# Minibinder replacements against NADH dehydrogenase assembly factor 3

The target is NADH dehydrogenase [ubiquinone] 1 alpha subcomplex assembly factor 3, from the unclassified SAR116 cluster.

Target sequence: MSRPTTDDHNPLVSVQEFPTDSQLQVVNSYGGGGFRIAKQSVTGSQFVLPRQTAEWPPRTEADIDIDDILMRLTETGTDLLVLGVGERPQSNLPHLAAALRDKGIKLEVMSTSAACRTWNVLLTEGRAVAAGLLAVD

Starting binder: MPELIYDPEREVFRVGDGRTFAFVLNAGDHYDVQALLESKGILRRYRAKNEEALIAAMEEAYEEANR

A model of the two together, with the target as the first chain:
């Protein structure tokens, strides 16, 4: 049973805890050309599902292959793709967004750092989400 | 214990060897934080009203993670 921790004299107004099992693909860190996901260090960009992470070839936003993404999402039940595209997005990727919409999948494009944070929130809330995370230094 | 460092450019607290301890979002009027207490198997979310509270909370969480 979880208990919220609050203190009337402390500016921390809420604290929530989420246990992490060894298979849940929480992003633990990013940088140095890679990530730590589910406590495992990996190099390069990663495509992340709730219980599976795979190497992902793109190194930049321009390298993202729409057909590759659609193949990776086939039969995953995903309804939202979060893309972390480096230090900051150069576009909102309208061709990818259209292709995903045809499959009933929403697209959110953001920096890799924001994507890692957003991924962890959605993952711990049990959402049907996938993430494509471009590595940053 | 290695020093805990707040890196606002990367939006993280990191340990002196570069490992991320916490993700931080500055929402303008507060901070939303995800602390990664890996040794405890816990992701903990905080809301901190200002930077002083943020730093104090992260130093306390870091000490806890290393007990």
């Amino acid at each position: 049973m979880s208990r919220p921790t609050t203190d009337d004299h402390n500016p921390l107004v809420s604290v929530q805890e989420f246990p992490t099992d060894s298979q849940l693909q929480v992003v633990n860190s990013y940088g140095g050309g890679g990530f730590r996901i589910a406590k495992q260090s990996v190099t390069g960009s990663q495509f992340v599902l709730p219980r599976q992470t795979a190497e992902w070839p793109p190194r930049t936003e321009a390298d993202i292959d729409i057909d590759d993404i659609l193949m990776r999402l086939t039969e995953t039940g995903t309804d939202l793709l979060v893309l972390g595209v480096g230090e900051r997005p150069q576009s909102n990727l309208p061709h990818l967004a259209a292709a995903l919409r045809d499959k009933g999948i929403k697209l959110e494009v953001m920096s890799t750092s924001a994507a890692c944070r957003t991924w962890n929130v959605l993952l711990t809330e049990g959402r049907a989400v996938a993430a494509g995370l471009l590595a940053v230094d | 214990m290695p020093e805990l460092i707040y890196d606002p450019e990367r939006e993280v607290f990191r340990v002196g060897d570069g490992r991320t301890f916490a993700f931080v979002l500055n929402a303008g009027d507060h901070y939303d934080v995800q602390a990664l207490l890996e040794s405890k198997g816990i992701l903990r979310r905080y809301r901190a009203k200002n930077e002083e509270a943020l730093i104090a909370a992260m130093e306390e969480a870091y000490e806890e993670a290393n007990r």

All structures here are predicted, and the binding outcomes are computed from them rather than measured.

## The pairing strand and the patch around target Y30

Q: Binder G41 hydrogen-bonds to target T20, while binder L43 pairs its backbone with target F18 and rests against N120. Is G41S+L43K expected to enhance or reduce affinity?

A: Expected to reduce it sharply, so the starting design remains the reference, the best so far. Both backbone pairings survive, but K43 leaves target N120 for T124, and binder Q34 loses its bond to N120. A charged side chain may suit this site poorly.

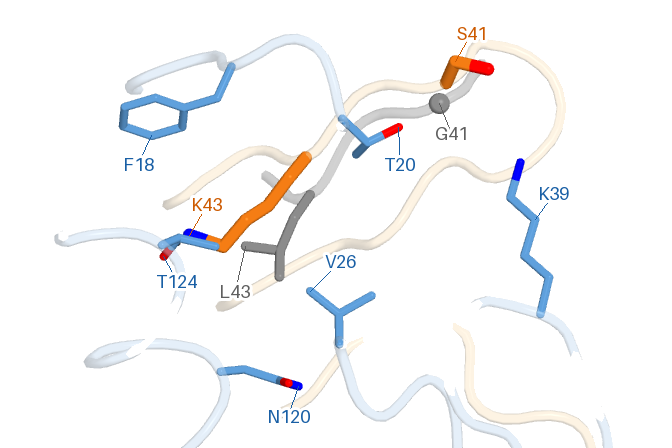
L43K and G41S near target F18, T20, N120 and T124, with old side chains gray, new ones orange and target residues blue. Throughout, dashed lines are the polar contacts of just the one model drawn; the text goes by what most predictions agree on, which may be fewer bonds.

Q: Binder F23 lies against target V27, N28, Y30, C116 and R117, and binder L36 against target N28. What is your best estimate of how F23M+L36A affects binding?

A: It strengthens binding, by this estimate, and becomes the reference. M23 keeps target Y30, C116 and R117, and A36 still touches N28. Binder E11 and V24 gain backbone hydrogen bonds to target Y30 and R117, respectively. Slimmer side chains may let the surfaces settle closer.

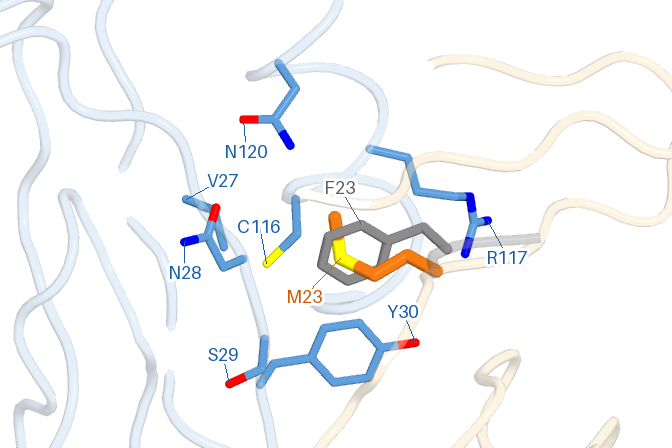
F23M among target V27, N28, Y30, C116 and R117.

Q: Binder T20 touches target S29, and binder G41 bonds to target T20 through its backbone. Evaluate the effect of T20Q+G41N on affinity.

A: Predicted affinity increases, and both replacements carry forward. Q20 adds a hydrogen bond to the backbone of target Y30, and N41 adds one to target K39 while keeping its pairing. These new polar links probably outweigh the loss of binder V24's bond to target R117.

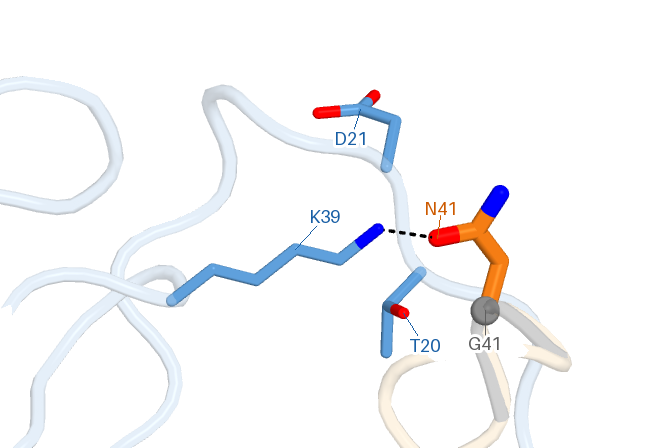
G41N beside target T20, D21 and K39.

Q: Binder E38 forms a salt bridge with target R36 and hydrogen bonds with N28 and K39; binder A53 touches target L12. Which direction does affinity move with E38K+A53F?

A: Steeply downward, in the prediction. K38 puts a positive charge beside target R36 and loses the N28 bond, while F53 touches target L12 and V13. Repulsion is a likely cause, though the added bulk may contribute.

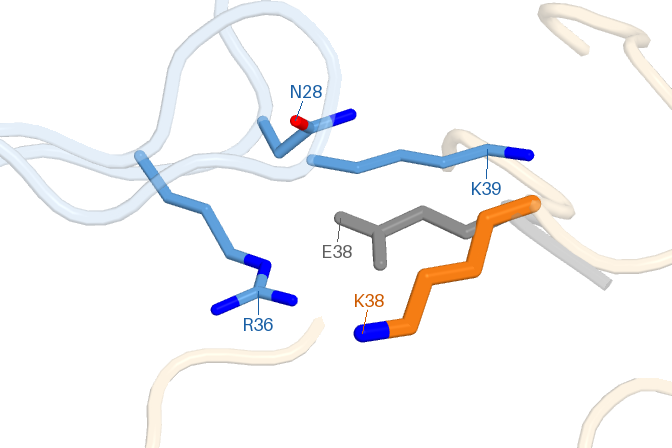
E38K near target N28, R36 and K39.

Q: Binder R45 pairs with target Q16 and touches F18 and V121, and binder R47 pairs with target S14. Binder I5 and N26 make no lasting contact. Would I5T+N26D+R45F+R47A tighten or loosen the grip?

A: It is predicted to tighten it, and all four enter the reference. Both pairings persist, and F45 spreads across target F18, N120, V121 and T124. An aromatic ring plausibly suits this largely nonpolar patch better than arginine, but the round does not isolate its contribution.

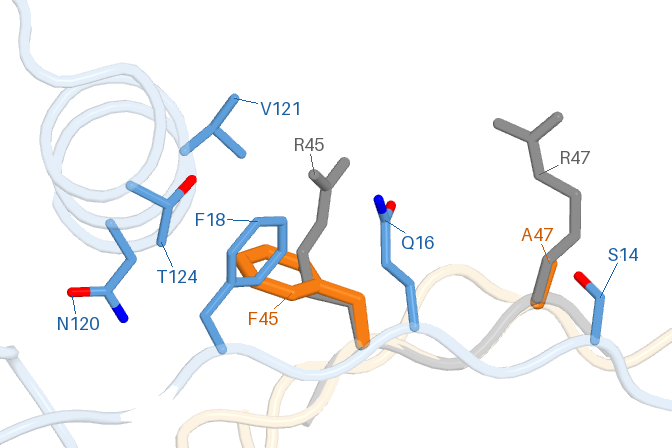
R45F and R47A with target S14, Q16, F18, N120, V121 and T124.

Q: Binder A36 touches target N28, and binder L43 now rests against target V26 and N120. Is A36S+L43S expected to enhance or reduce affinity?

A: Expected to reduce it greatly. S36 hydrogen-bonds to target N28, but binder E38 loses its own bond there, and binder E11 loses those to target Y30 and S113. S43 keeps only its backbone pairing, probably being too small and polar to fill leucine's space.

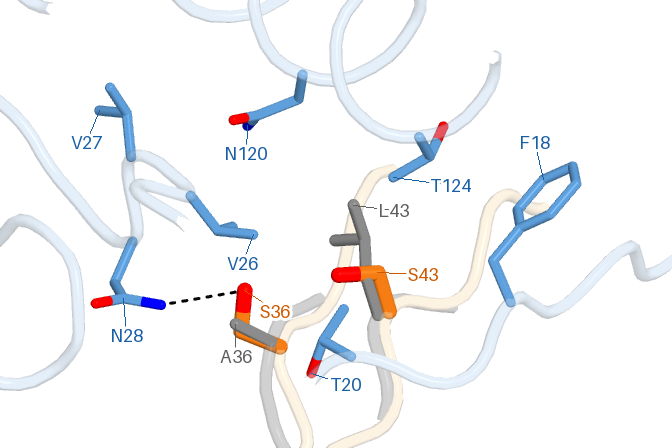
L43S and A36S near target F18, V26, N28 and N120.

Q: Binder M23 contacts target V27, N28, Y30, C116 and R117, and binder I42 touches target E17. Would you estimate that M23I+I42Y strengthens, weakens or preserves binding?

A: It weakens binding considerably, by this estimate. Y42 adds target F18, but I23 retains only Y30 and R117. Branched isoleucine may lack methionine's flexible reach, though the tyrosine could share the blame.

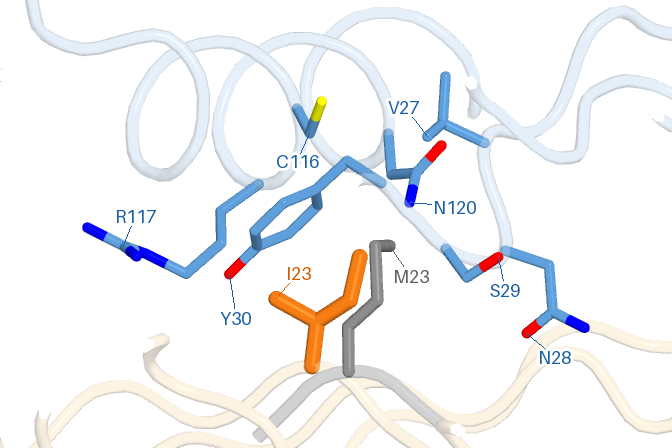
M23I among target V27, N28, Y30, C116 and R117.

## Polar contacts around target E17 and R117

Q: Binder N41 hydrogen-bonds to target T20 and K39. Binder R44 lies against target V15 and forms a salt bridge with E17. Evaluate the effect of N41Q+R44N on affinity.

A: Predicted affinity decreases substantially, and the binder shifts. Q41 bonds to target E17 instead, while N44 pairs with the backbone of target Q16. This suggests that the binder's strand slips out of register.

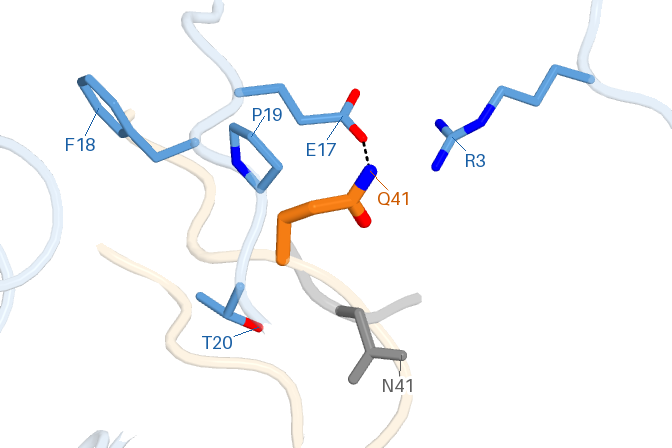
N41Q near target E17, F18, P19 and T20, with the old binder laid onto the new pose.

Q: Binder R10 bonds to target Y30, E87 and D137, and binder R44 to target E17. Binder Y46 covers target V13 and V15, while binder A48 grazes L12 and V13. Which way does affinity move with R10A+R44Q+Y46W+A48W?

A: Far downward, as modelled, with the binder in a different pose. A10 only brushes target K39, and the other three find no stable contact. Losing two salt bridges while adding two bulky rings probably undoes the original fit.

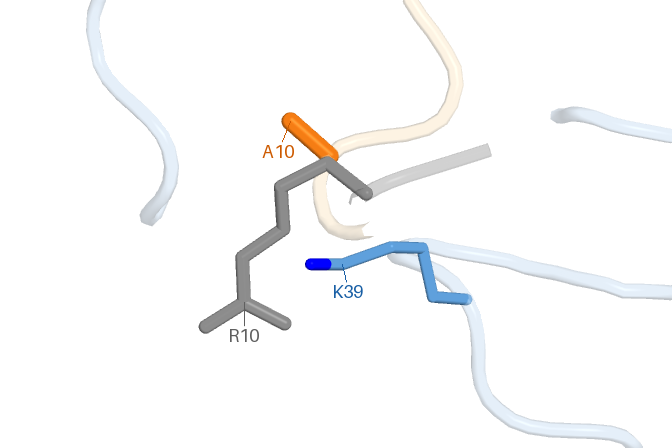
R10A near target K39, with the old binder laid onto the new pose.

Q: Binder E11 hydrogen-bonds to target Y30 and S113 and forms a salt bridge with R117; binder R44 forms one with target E17. Would E11K+R44H tighten or loosen the grip?

A: It is predicted to loosen it severely, and no reliable pose emerges. There are no new contacts to interpret, but lysine would presumably repel target R117, and mostly neutral histidine would offer E17 little.

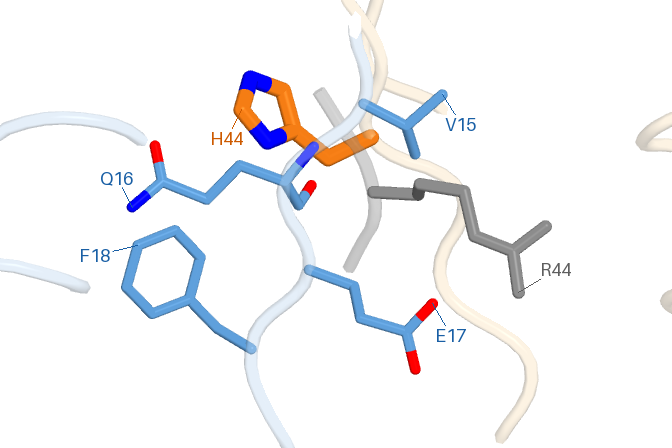
R44H near target V15 and E17, with the variant laid onto the reference pose.

## Side chains facing target L12, V26 and N120

Q: Binder L43 sits against target V26 and N120, and binder A53 against target L12. Is L43A+A53F expected to enhance or reduce affinity?

A: Expected to reduce it drastically, leaving the binder's placement uncertain. Alanine may leave a gap at 43, and phenylalanine may crowd 53. Both rounds containing A53F fare badly, but neither tests it alone.

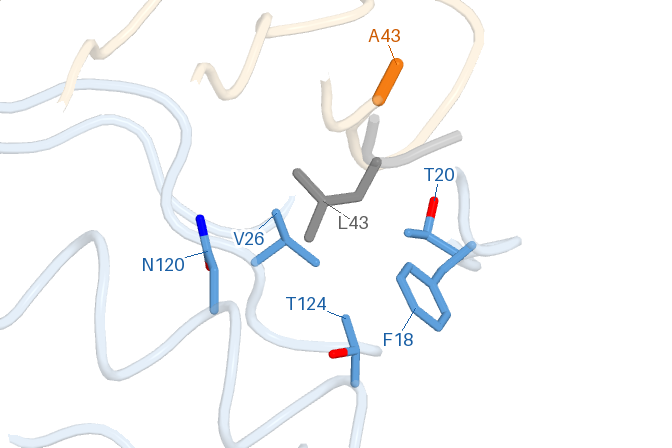
L43A near target F18, V26 and N120, with the variant laid onto the reference pose.

Q: Binder L43 touches target V26 and N120, and binder R44 touches target V15 and E17. What is your best estimate for binding with L43V+R44K?

A: Roughly preserved, by this estimate, and the reference is unchanged. V43 keeps its pairing with target F18 but leans on T20. K44 still touches V15 and E17, without the salt bridge. Similar chemistry seems sufficient, so that bridge appears dispensable here.

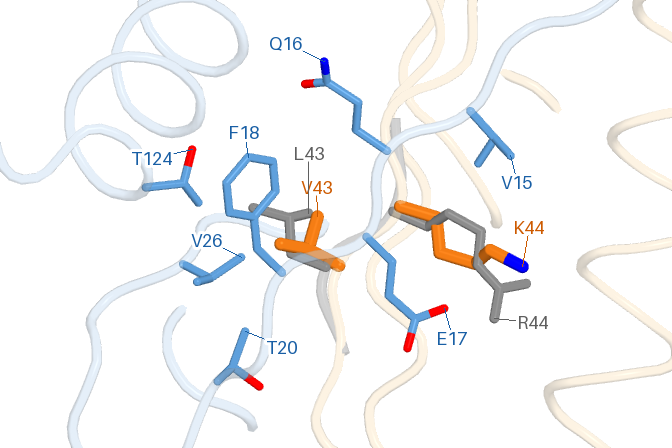
L43V and R44K near target V15, E17, F18, T20 and V26.

Q: Binder M23 fills the patch by target Y30, binder L25 touches target R117, binder R44 engages target V15 and E17, and binder K49 pairs with target L12. Evaluate the effect of M23I+L25R+R44I+K49F.

A: Predicted affinity decreases. I23 again keeps only target Y30 and R117, R25 brings like charge near R117, and I44 touches E17 without a salt bridge. F49 preserves its pairing. The drop is milder than with M23I+I42Y, so M23I may not explain all of that earlier loss.

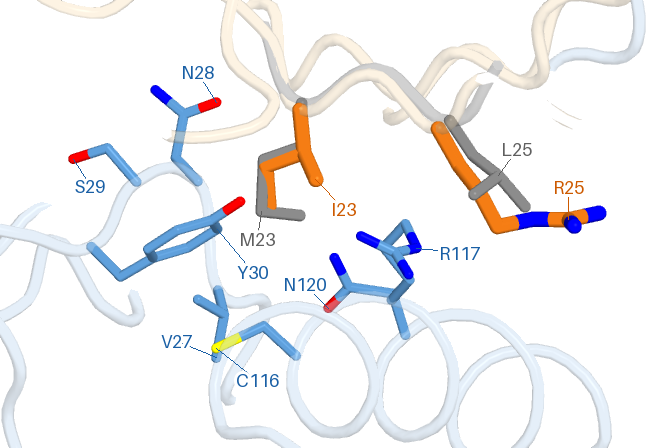
M23I and L25R near target V27, Y30, C116 and R117.

Q: Binder L43 contacts target V26 and N120, and binder A53 contacts target L12. Which direction does affinity move with L43E+A53E?

A: Sharply downward, by prediction, with no dependable pose. Both replacements put a negative charge where a nonpolar side chain meets the target, and burying those charges is probably costly.

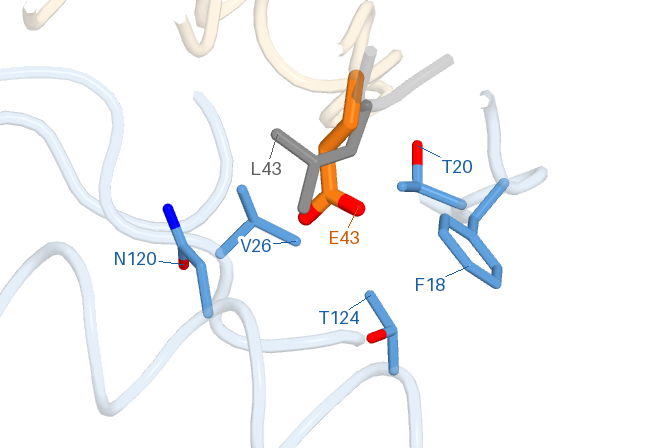
L43E near target F18, V26 and N120, with the variant laid onto the reference pose.

Q: Binder Q20 touches target S29 and bonds to Y30's backbone, while binder L43 lies by target V26 and N120. Would Q20R+L43F tighten or loosen the grip?

A: It is expected to loosen it greatly, and the binder cannot be placed with confidence. Phenylalanine may be too large for leucine's site, or arginine may disturb the Y30 bond; no contacts are available to decide.

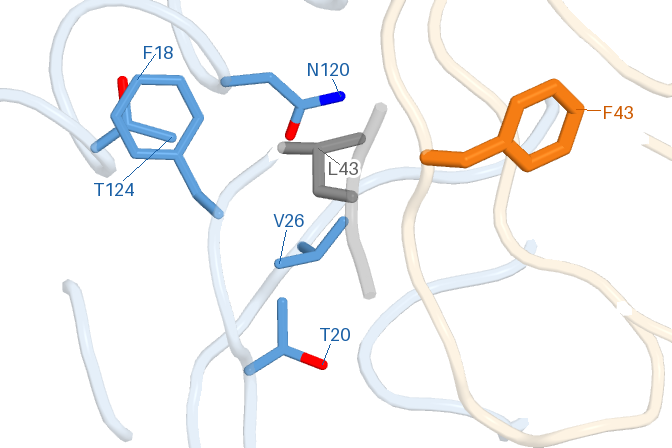
L43F near target F18, V26 and N120, with the variant laid onto the reference pose.

Q: Binder L25 rests on target R117, and binder A53, in a helix, on target L12. Is L25F+A53G expected to enhance or reduce affinity?

A: Expected to reduce it markedly. F25 still touches R117, while G53 only skims target L12 and V13. Binder E11 and E38 lose hydrogen bonds to target Y30 and N28, though other contacts appear. Glycine may destabilize the helix, but the contacts alone do not explain so large a drop.

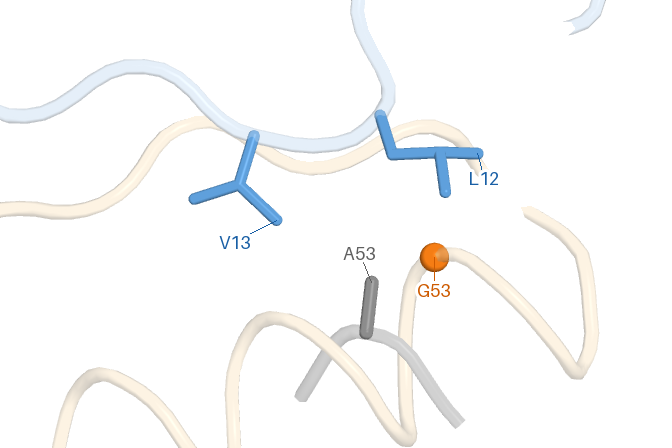
A53G beside target L12 and V13.

Q: Binder L25 touches target R117, binder L43 touches target V26 and N120, binder Y46 covers target V13 and V15, and binder A47 pairs with target S14. How would you estimate binding with L25R+L43Y+Y46F+A47Q?

A: Much weaker, by this estimate. Y43 adds a hydrogen bond to target N120, but R25 brings positive charge beside R117. F46 trades target V13 for L12, Q47 pairs with V13 instead of S14, and binder K49 loses its pairing with L12. Repulsion and a distorted strand end could both contribute.

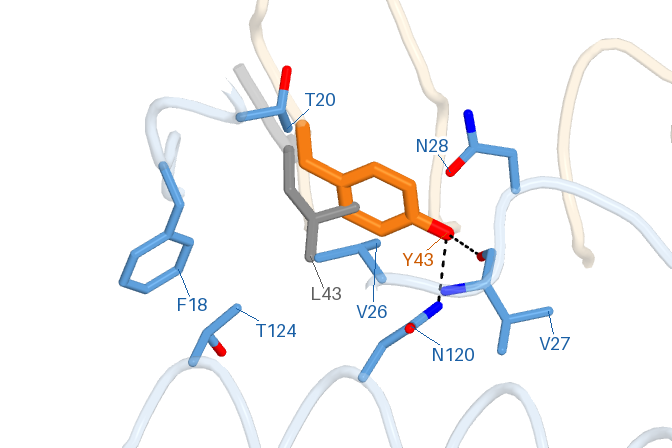
L43Y near target F18, V26 and N120.

Q: Binder E38 and R44 form salt bridges with target R36 and E17, respectively. Binder L43 and A47 pair with target F18 and S14. Evaluate the effect of E38D+L43I+R44E+A47T.

A: Predicted affinity falls steeply, and no trustworthy pose is found. E44 would probably repel target E17, and the shorter D38 may struggle to reach its partners, but the effects cannot be separated.

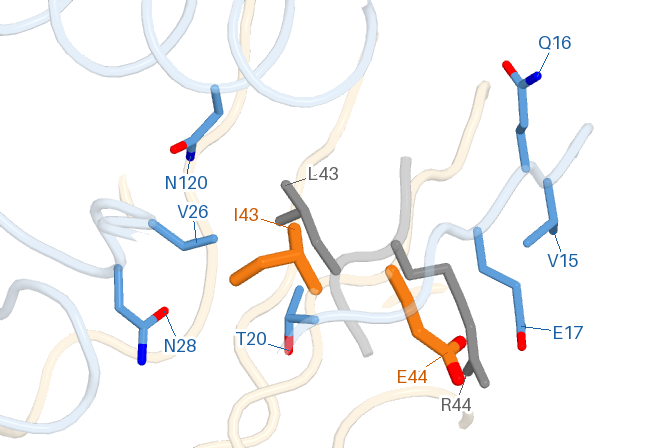
L43I and R44E near target V15, E17, V26 and N120, with the variant laid onto the reference pose.

## The whole interface

The best design carries F23M+L36A, T20Q+G41N and I5T+N26D+R45F+R47A. It has a confidently modelled interface and is predicted to bind far better than the start.

Final binder: MPELTYDPEREVFRVGDGRQFAMVLDAGDHYDVQAALESKNILRFYAAKNEEALIAAMEEAYEEANR

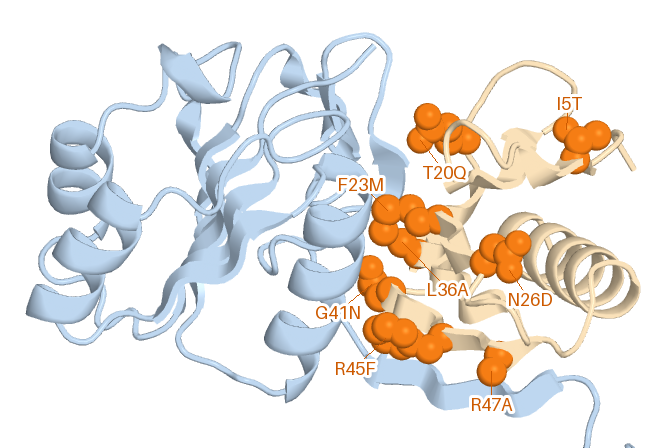
The final complex, with the target pale blue, the binder pale orange and side chains that differ from the start as orange spheres.

The predictions favor a binder whose residues 41 to 49 pair, backbone to backbone, with the target from T20 to L12. Along that stretch they favor asparagine at 41 for target K39, a medium aliphatic side chain at 43 (leucine, or valine alongside K44), a long positive one at 44 for target E17, and phenylalanine at 45 over target F18 and V121. Binder Y46 and A53 cover the nonpolar target residues L12, V13 and V15.

Around target N28 and Y30, they favor glutamine at 20, flexible methionine at 23, leucine at 25 and a small alanine at 36. Charges should stay complementary: binder R10 with target E87, binder E11 with target R117, and binder E38 with target R36.

The predictions disfavor like charges near target R36, R117 or E17, tiny, charged or aromatic side chains at 43, and glycine, glutamate or phenylalanine at 53. Every round combines replacements, so each single-position preference remains an inference.